How does a small protein grip a surface that mixes exposed aromatic and aliphatic side chains with a helical stretch of alanines and charged residues? Nonpolar groups gain from being covered, while charges are costly to bury without a partner. This is the problem that translation machinery-associated protein 22 from Neosartorya fischeri poses for an 80-residue helical minibinder.

Target sequence: MAEVAQNSPAEVQAKQVVYCGVCTLPPEYCEFGGTAKKCEEWLKDNHADLYQRLYSEEALSSNLSELSVSVRERAAKDAAKKEAKAAAAEARDAERKAAAKVQIKRVERNKRKHVTVITGLEVHGLENKKVAKELGKKFATGSSVTKSPAGVEEITVQGDVSEDVQEWLLELYGKEIPESNIELVEDKKKKASG

Starting binder: QSYYERRREFIREIIRELVPLLLEYGGRIEEVREKAERMYRKASPENRRFFEEFRDHLLLNRPNSENAKAMRELLDEVLQ

Modelled complex:
């Protein structure tokens, strides 16, 4: 194929690509990296000319006027539908998290011997292994992650420390877990025949 | 994973696989086009929809970027 002497390729060749120092994508694509606010700040601080080209009100207004009306209408309608769906999904997830309970259960094993069982931390973004390690350290007792019969992960702390665990969680993780979402519960079931 | 997490991950994959090739070839569109067409052909129906959503997003939000224009034109050809 001897299709040389095209002028268009030469205009594209020597492009210098800027990569965002936050998300590592080219700045035109930073919203797909998940850190859009930090990426915008980085671009403003490090490449002010490109920032102005991508984010100024004049650039946004000019971009809209250069698009064909039919393409813009189609894309705007589809984008609005998808944005609404995403917002609804996020609202449902936020509602679920706000209503999710962290249960701290006091379980009597036998006379005077108790364990404290904690469930529900995962929904609030906490890692059970990490919290179990911290609890064992804090209360100087055995603390481990186990699975309930229902297959749900839970933390079992040796001893009758349910109120102390609640205070500890609120002190360290009160931003992640509202006080209203923590329930203290007693396990009423105990084998009487033993 | 949510729909938007899957969309973001796949669009990031498109960007990471195709943008360097677009820039390295500087108008040698054939190799980039072949790769983009393979990615599209192998993609699930959901991921093919993400190609279209990505193209529309660039049209609305990055019409004046030369990098985004090249990507948009490539995506137009793949979606035909």
């Amino acid at each position: 194929m001897a299709e040389v002497a095209q002028n268009s390729p030469a205009e594209v060749q020597a492009k210098q690509v800027v990569y965002c120092g936050v998300c590592t994508l080219p700045p035109e694509y930073c919203e797909f990296g998940g850190t859009a606010k930090k990426c915008e700040e980085w671009l403003k601080d490090n490449h002010a000319d490109l920032y102005q080209r991508l984010y100024s009100e004049e650039a946004l207004s000019s971009n809209l006027s250069e698009l064909s009306v039919s393409v813009r209408e189609r894309a705007a309608k589809d984008a609005a539908k998808k944005e609404a769906k995403a917002a609804a999904a996020e609202a449902r997830d936020a509602e679920r998290k706000a209503a999710a309970k962290v249960q701290i259960k006091r379980v009597e094993r036998n006379k005077r011997k108790h364990v404290t069982v904690i469930t529900g931390l995962e929904v609030h973004g906490l890692e059970n292994k990490k919290v179990a390690k911290e609890l064992g350290k804090k209360f100087a007792t055995g603390s481990s992650v186990t699975k309930s019969p229902a297959g749900v992960e839970e933390i079992t702390v040796q001893g009758d420390v349910s109120e102390d665990v609640q205070e500890w969680l609120l002190e360290l993780y009160g931003k992640e877990i509202p006080e209203s979402n923590i329930e203290l519960v007693e396990d009423k079931k105990k084998k009487a025949s033993g | 994973q949510s729909y938007y997490e899957r969309r973001r991950e796949f669009i990031r994959e498109i960007i990471r696989e195709l943008v360097p090739l677009l820039l390295e070839y500087g108008g040698r569109i054939e190799e980039v086009r072949e790769k983009a067409e393979r990615m599209y052909r192998k993609a699930s129906p959901e991921n093919r929809r993400f190609f279209e959503e990505f193209r529309d997003h660039l049209l609305l939000n990055r019409p004046n970027s030369e990098n985004a224009k090249a990507m948009r034109e490539l995506l137009d050809e793949v979606l035909q």

All structures and effects on binding here are a prediction model's presumably reasonable guesses, not measurements.

## Candidate 1

Q: Is binding preserved when the binder changes glycine 26 to glutamine?

A: Preserved and slightly improved, the prediction says. Gly26, in a loop, only grazes target Val12, and glutamine finds no lasting partner, so the contacts do not explain the gain. This becomes the best design so far.

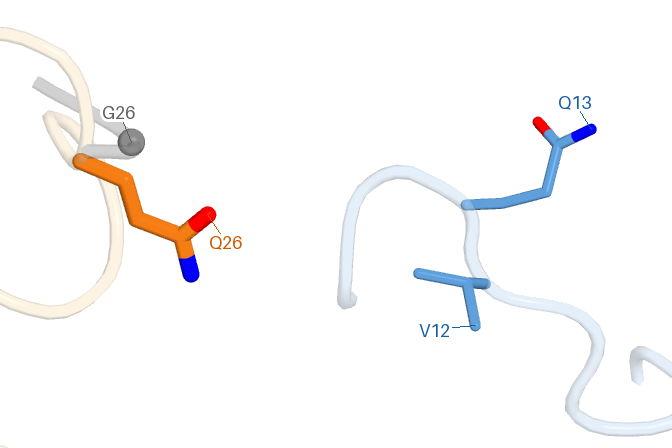
Glycine 26 to glutamine near target Val12 and Gln13, with the old side chain gray, the new one orange and target residues blue. The close-ups each come from a single predicted structure, whose polar contacts are dashed; a bond that most other predictions lack is treated as absent in the text.

## Candidate 2

Q: Does binding get worse or better with arginine 12 to histidine, leucine 23 to phenylalanine and phenylalanine 54 to methionine?

A: Most likely neither, as modelled. His12 keeps arginine's contact with target Leu25 but loses its packing and backbone hydrogen bond with Phe32. Position 23 trades packing on target Val17 for a bond between its backbone and that of Lys15, while Met54 still covers target Tyr29 and Phe32. The binder shifts, and new contacts near its amino terminus may offset the losses. The replacements are not kept.

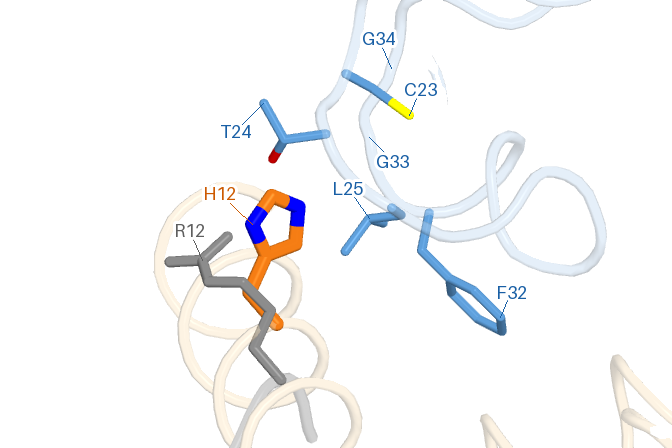
Arginine 12 to histidine, with target Cys23, Thr24, Leu25 and Phe32.

## Candidate 3

Q: What do leucine 23 to phenylalanine, arginine 49 to glutamate and phenylalanine 54 to methionine do to binding?

A: They slightly strengthen predicted binding. Arg49 has no regular partner, whereas Glu49 forms a salt bridge with target Lys85. Phe23 rests on target Val17 as leucine does, and Met54 keeps target Tyr29 but loses Phe32. Pairing opposite charges plausibly helps, although no replacement is isolated here. All three carry forward.

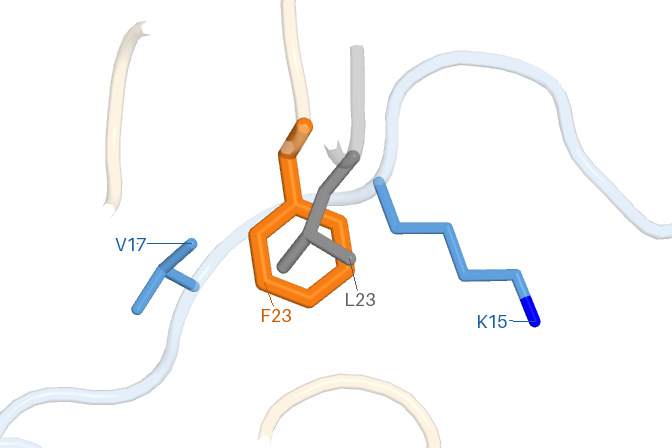
Leucine 23 to phenylalanine, with target Lys15 and Val17.

## Candidate 4

Q: Is glutamine 26 to glycine expected to enhance or reduce affinity?

A: It is expected to enhance it slightly. Gln26 now lies against target Val12, and glycine gives that up, so the contacts offer no explanation. Since the opposite replacement also helps slightly in the starting design, this loop position probably has no strong preference between the two. Glycine is restored.

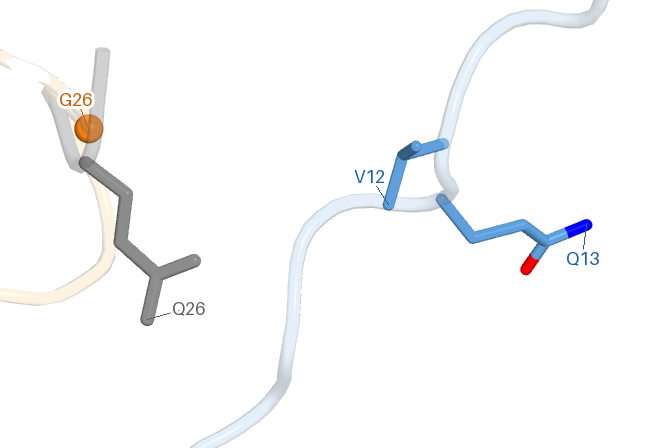
Glutamine 26 to glycine, with target Val12 and Gln13.

## Candidate 5

Q: Does tyrosine 4 to arginine make a weaker or stronger partner for the target?

A: Apparently neither, in the model. Tyr4, in the binder's first helix, lies on target Ala86 and Glu90. Arginine leaves the alanine but forms salt bridges with target Glu83 and Glu90, which may repay the lost ring packing. Tyrosine stays.

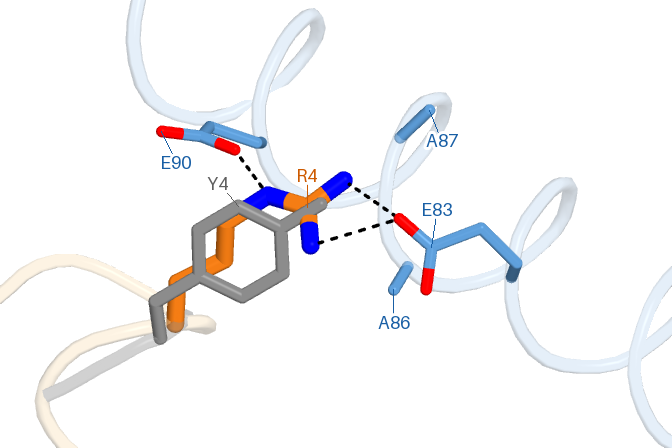
Tyrosine 4 to arginine, with target Glu83, Ala86, Ala87 and Glu90.

## Candidate 6

Q: Is binding preserved with arginine 12 to histidine alone?

A: Yes, predicted binding is essentially preserved. From the first helix, both residues hydrogen-bond to target Thr24 and touch Leu25. Histidine loses the bond to the target's Cys23 backbone, which therefore seems dispensable. The best design so far retains arginine.

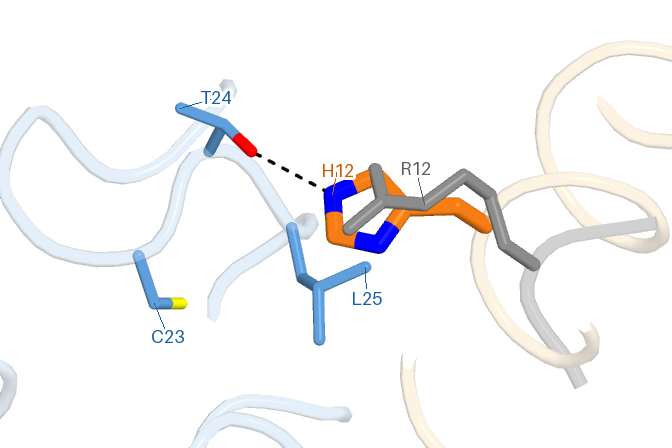
Arginine 12 to histidine, with target Cys23, Thr24 and Leu25.

## Candidate 7

Q: Can you tell me whether binding gets worse or better with asparagine 61 to tyrosine?

A: Probably worse, by the prediction. Asn61, in the third helix, only brushes target Glu31, and tyrosine does no more against target Asn63. Nearby, binder His57 loses its hydrogen bond to Glu31, so the ring may disturb its neighbors while adding little. Asparagine stays.

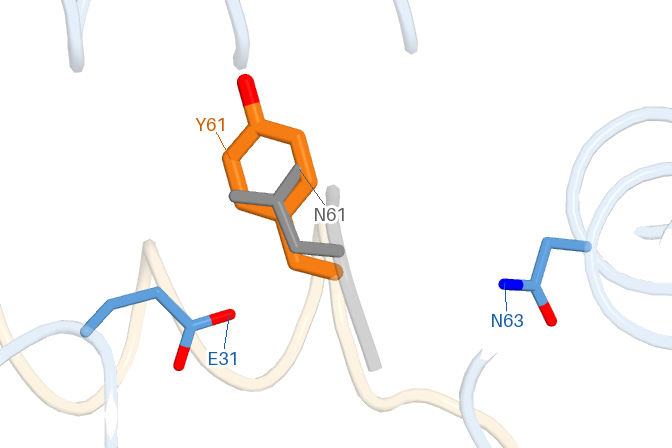
Asparagine 61 to tyrosine, with target Glu31 and Asn63.

## Candidate 8

Q: What does serine 2 to arginine do to binding?

A: It weakens computed binding. Ser2, just before the first helix, lightly touches target Glu90 and Asp93. Arginine engages neither steadily despite its complementary charge. Binder Tyr3 also loses its packing on target Ala86, and Tyr4 trades packing on Glu90 for a hydrogen bond, suggesting a less snug helix tip. Serine stays.

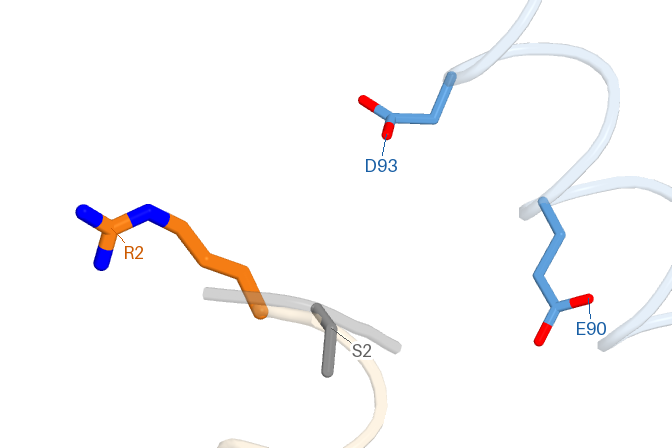
Serine 2 to arginine, with target Glu90 and Asp93.

## Candidate 9

Q: Is aspartate 56 to leucine expected to be affinity-enhancing or affinity-reducing?

A: Expected to be enhancing. Asp56, in the third helix, hardly reaches target Asp78 and Ala79, whereas leucine settles against Ala75, Asp78, Ala79 and Lys82. Small alanines leave room on a helix face, and lysine offers a hydrocarbon stem. Leucine likely benefits both from covering this surface and from removing a negative charge beside Asp78. It carries forward.

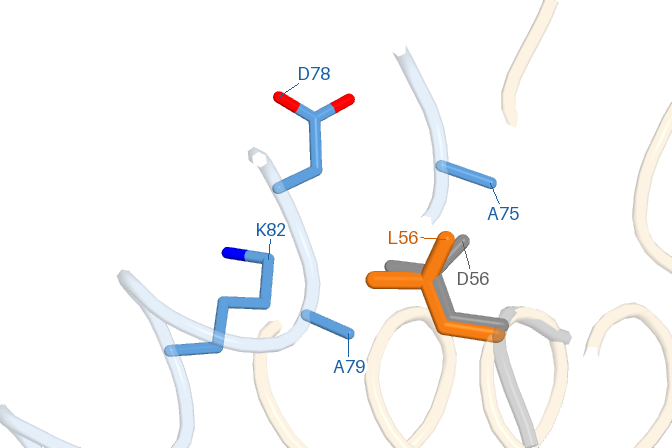
Aspartate 56 to leucine, with target Ala75, Asp78, Ala79 and Lys82.

## Candidate 10

Q: Is the binder a weaker or stronger partner with arginine 7 to isoleucine, phenylalanine 23 to glutamate and asparagine 67 to tyrosine?

A: Far weaker, it appears from the prediction. Beforehand, Arg7 lies on target Phe32 and pairs with Glu83, Phe23 covers target Lys15 and Val17, and Asn67 skims target Glu28. Afterward, the binder cannot be placed reliably, so its new contacts are unknown. Removing a salt bridge or putting charge beside a valine could each hurt, but the blame cannot be assigned. All three are dropped.

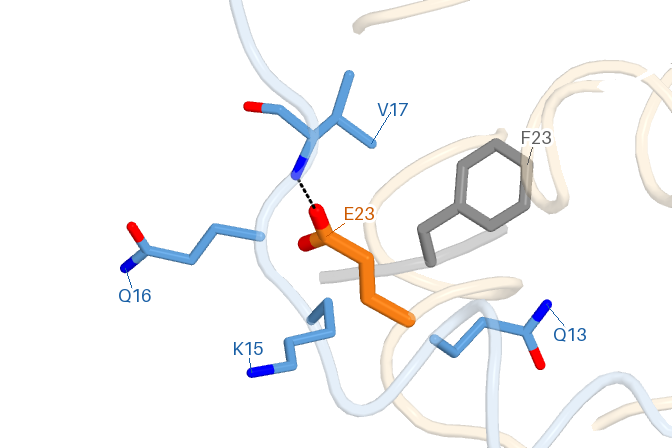
Phenylalanine 23 to glutamate, with target Gln13, Lys15, Gln16 and Val17.

## Candidate 11

Q: Is binding preserved with tyrosine 4 to lysine?

A: No, it is predicted to fall sharply. Tyr4 now hydrogen-bonds to target Glu83 and rests on Ala86 and Glu90. Lysine holds no stable contact, the binder shifts, and neighboring Tyr3 comes off target Ala86 and Ala89. Arginine is tolerated here in an earlier design, so positive charge alone seems insufficient; the flat, hydrogen-bonding groups of tyrosine and arginine may fit better. Tyrosine stays.

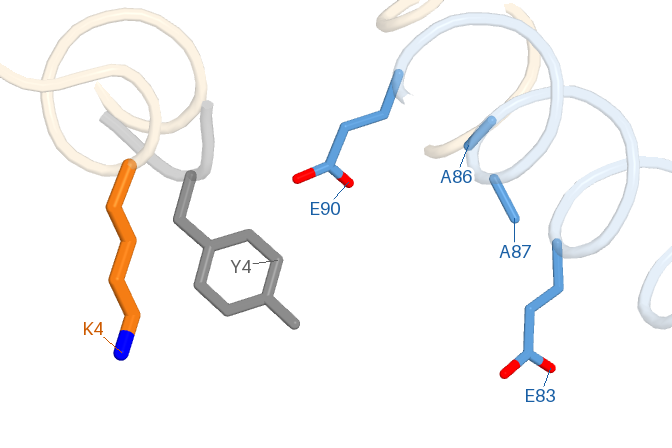
Tyrosine 4 to lysine, with target Glu83, Ala86, Ala87 and Glu90.

## Candidate 12

Q: Does binding get worse or better with histidine 57 to tyrosine?

A: Most likely neither, as computed. His57, in the third helix, hydrogen-bonds to target Glu31 and the Glu28 backbone. Tyrosine loses both bonds but keeps the packing against target Glu31 and Phe32, so a ring may matter more here than those particular bonds. Histidine stays.

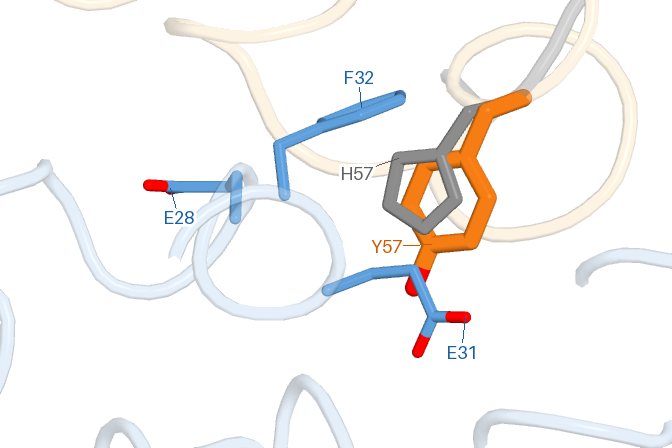
Histidine 57 to tyrosine, with target Glu28, Glu31 and Phe32.

## Candidate 13

Q: What does leucine 56 to isoleucine do to binding?

A: Nothing notable; predicted binding holds steady. Isoleucine loses target Ala75 but still meets Asp78, Ala79 and Lys82. This patch seems to reward nonpolar bulk without demanding one branching pattern. Leucine stays.

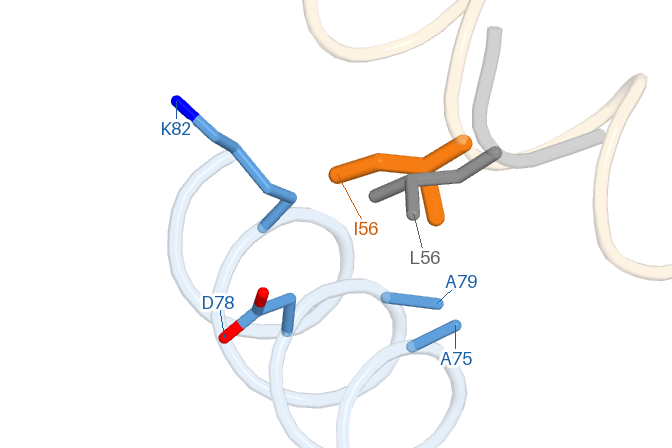
Leucine 56 to isoleucine, with target Ala75, Asp78, Ala79 and Lys82.

## Candidate 14

Q: Is phenylalanine 23 to leucine expected to enhance or reduce affinity?

A: It is expected to do neither. Both side chains, late in the first helix, cover target Lys15 and Val17, and Leu23 adds a main-chain hydrogen bond with Lys15. An aromatic ring therefore seems unnecessary here, though Phe23 remains in the best design so far.

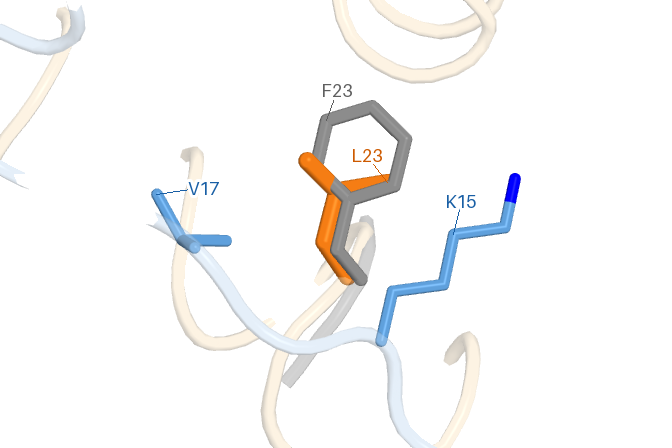
Phenylalanine 23 to leucine, with target Lys15 and Val17.

## Candidate 15

Q: Does asparagine 67 to phenylalanine make a weaker or stronger partner?

A: Weaker, the model suggests. Asn67, in the fourth helix, scarcely meets target Glu28, while phenylalanine reaches Val17, Pro26, Glu28 and Tyr29. The added packing does not explain the decline, although shielding the glutamate from water could carry a cost. Asparagine stays.

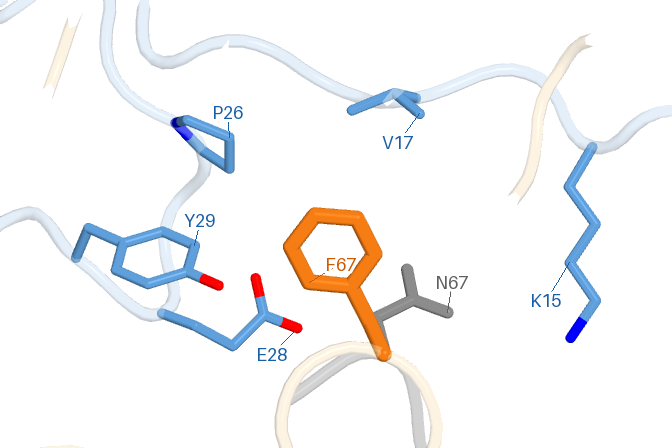
Asparagine 67 to phenylalanine, with target Val17, Pro26, Glu28 and Tyr29.

## Candidate 16

Q: Is binding preserved with tyrosine 3 to arginine, phenylalanine 23 to tryptophan and glycine 27 to methionine?

A: No, modelled binding is greatly reduced. Tyr3 covers target Ala86, Ala89 and Glu90, but arginine finds no lasting hold. Trp23 keeps the contacts with target Lys15 and Val17, and loop position 27 has no steady partner either way. The binder moves, and its Ser2 and Tyr4 lose contacts too. Losing Tyr3 is a plausible cause, but is not tested alone. None is kept.

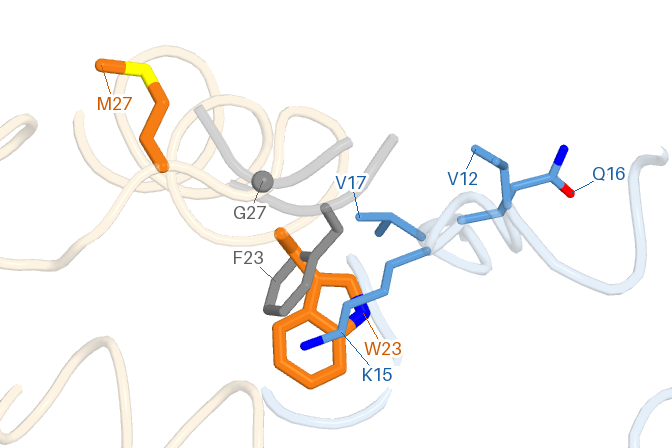
Phenylalanine 23 to tryptophan and glycine 27 to methionine, with target Val12, Lys15, Gln16 and Val17.

## Candidate 17

Q: Can you tell me whether binding gets worse or better with asparagine 64 to tyrosine?

A: Most likely neither, by the prediction. This loop residue exchanges a hydrogen bond to target Glu57 for bonds to Glu66 and the Ser62 backbone, and lies against both and Asn63. Meanwhile binder Leu59 loses target Leu67 and binder Arg62 loses target Glu28, so gains and losses may cancel. Asparagine stays.

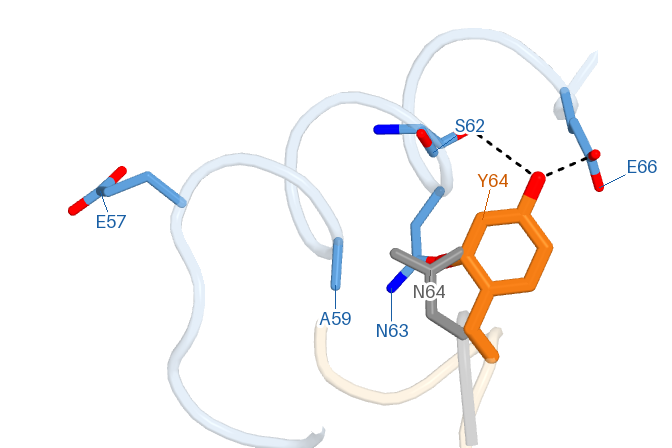
Asparagine 64 to tyrosine, with target Glu57, Ser62, Asn63 and Glu66.

## What the target favors

The overall best is candidate 9, which carries leucine 23 to phenylalanine, arginine 49 to glutamate, phenylalanine 54 to methionine and aspartate 56 to leucine. It is predicted to bind far better than the starting design, with moderate confidence in its interface.

Final binder: QSYYERRREFIREIIRELVPLLFEYGGRIEEVREKAERMYRKASPENREFFEEMRLHLLLNRPNSENAKAMRELLDEVLQ

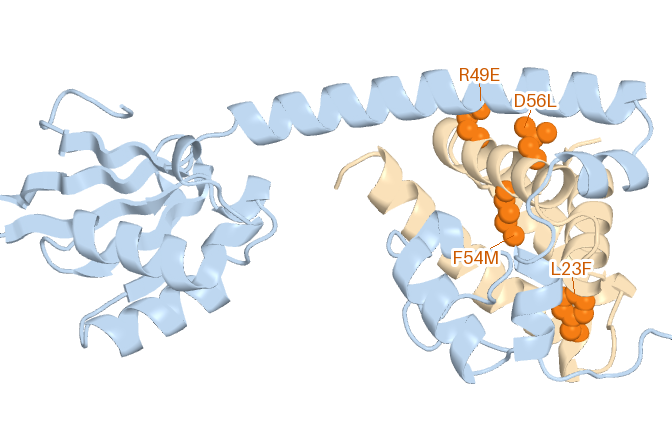
The whole final complex, with the target pale blue, the binder pale orange and side chains that differ from the start as orange spheres.

Along the target's alanine-rich helix, the predictions favor nonpolar packing with polar partners alongside. The clearest single gain is leucine at binder position 56, facing target Ala75 and Ala79, and isoleucine serves about as well. Binder Tyr3 and Tyr4 cover the region around target Ala86, with arginine a possible substitute at position 4. Binder Arg6, Arg7 and Glu49 pair with target Asp93, Glu83 and Lys82 respectively in the final model, though none is tested alone.

Around target Tyr29 and Phe32, the modelled interface uses the binder's nonpolar Ile11, Ile15, Met54 and Leu58, plus a histidine or tyrosine ring at position 57. Binder position 23 suits leucine or phenylalanine against target Val17, and position 12 accepts arginine or histidine to hydrogen-bond with target Thr24.

The predictions disfavor lysine at binder position 4 and arginine at 2, despite the nearby target acids, as well as phenylalanine at 67 and probably tyrosine at 61. They favor keeping the tip of the first helix seated, and do not reliably reward an extra charge or a larger contact patch.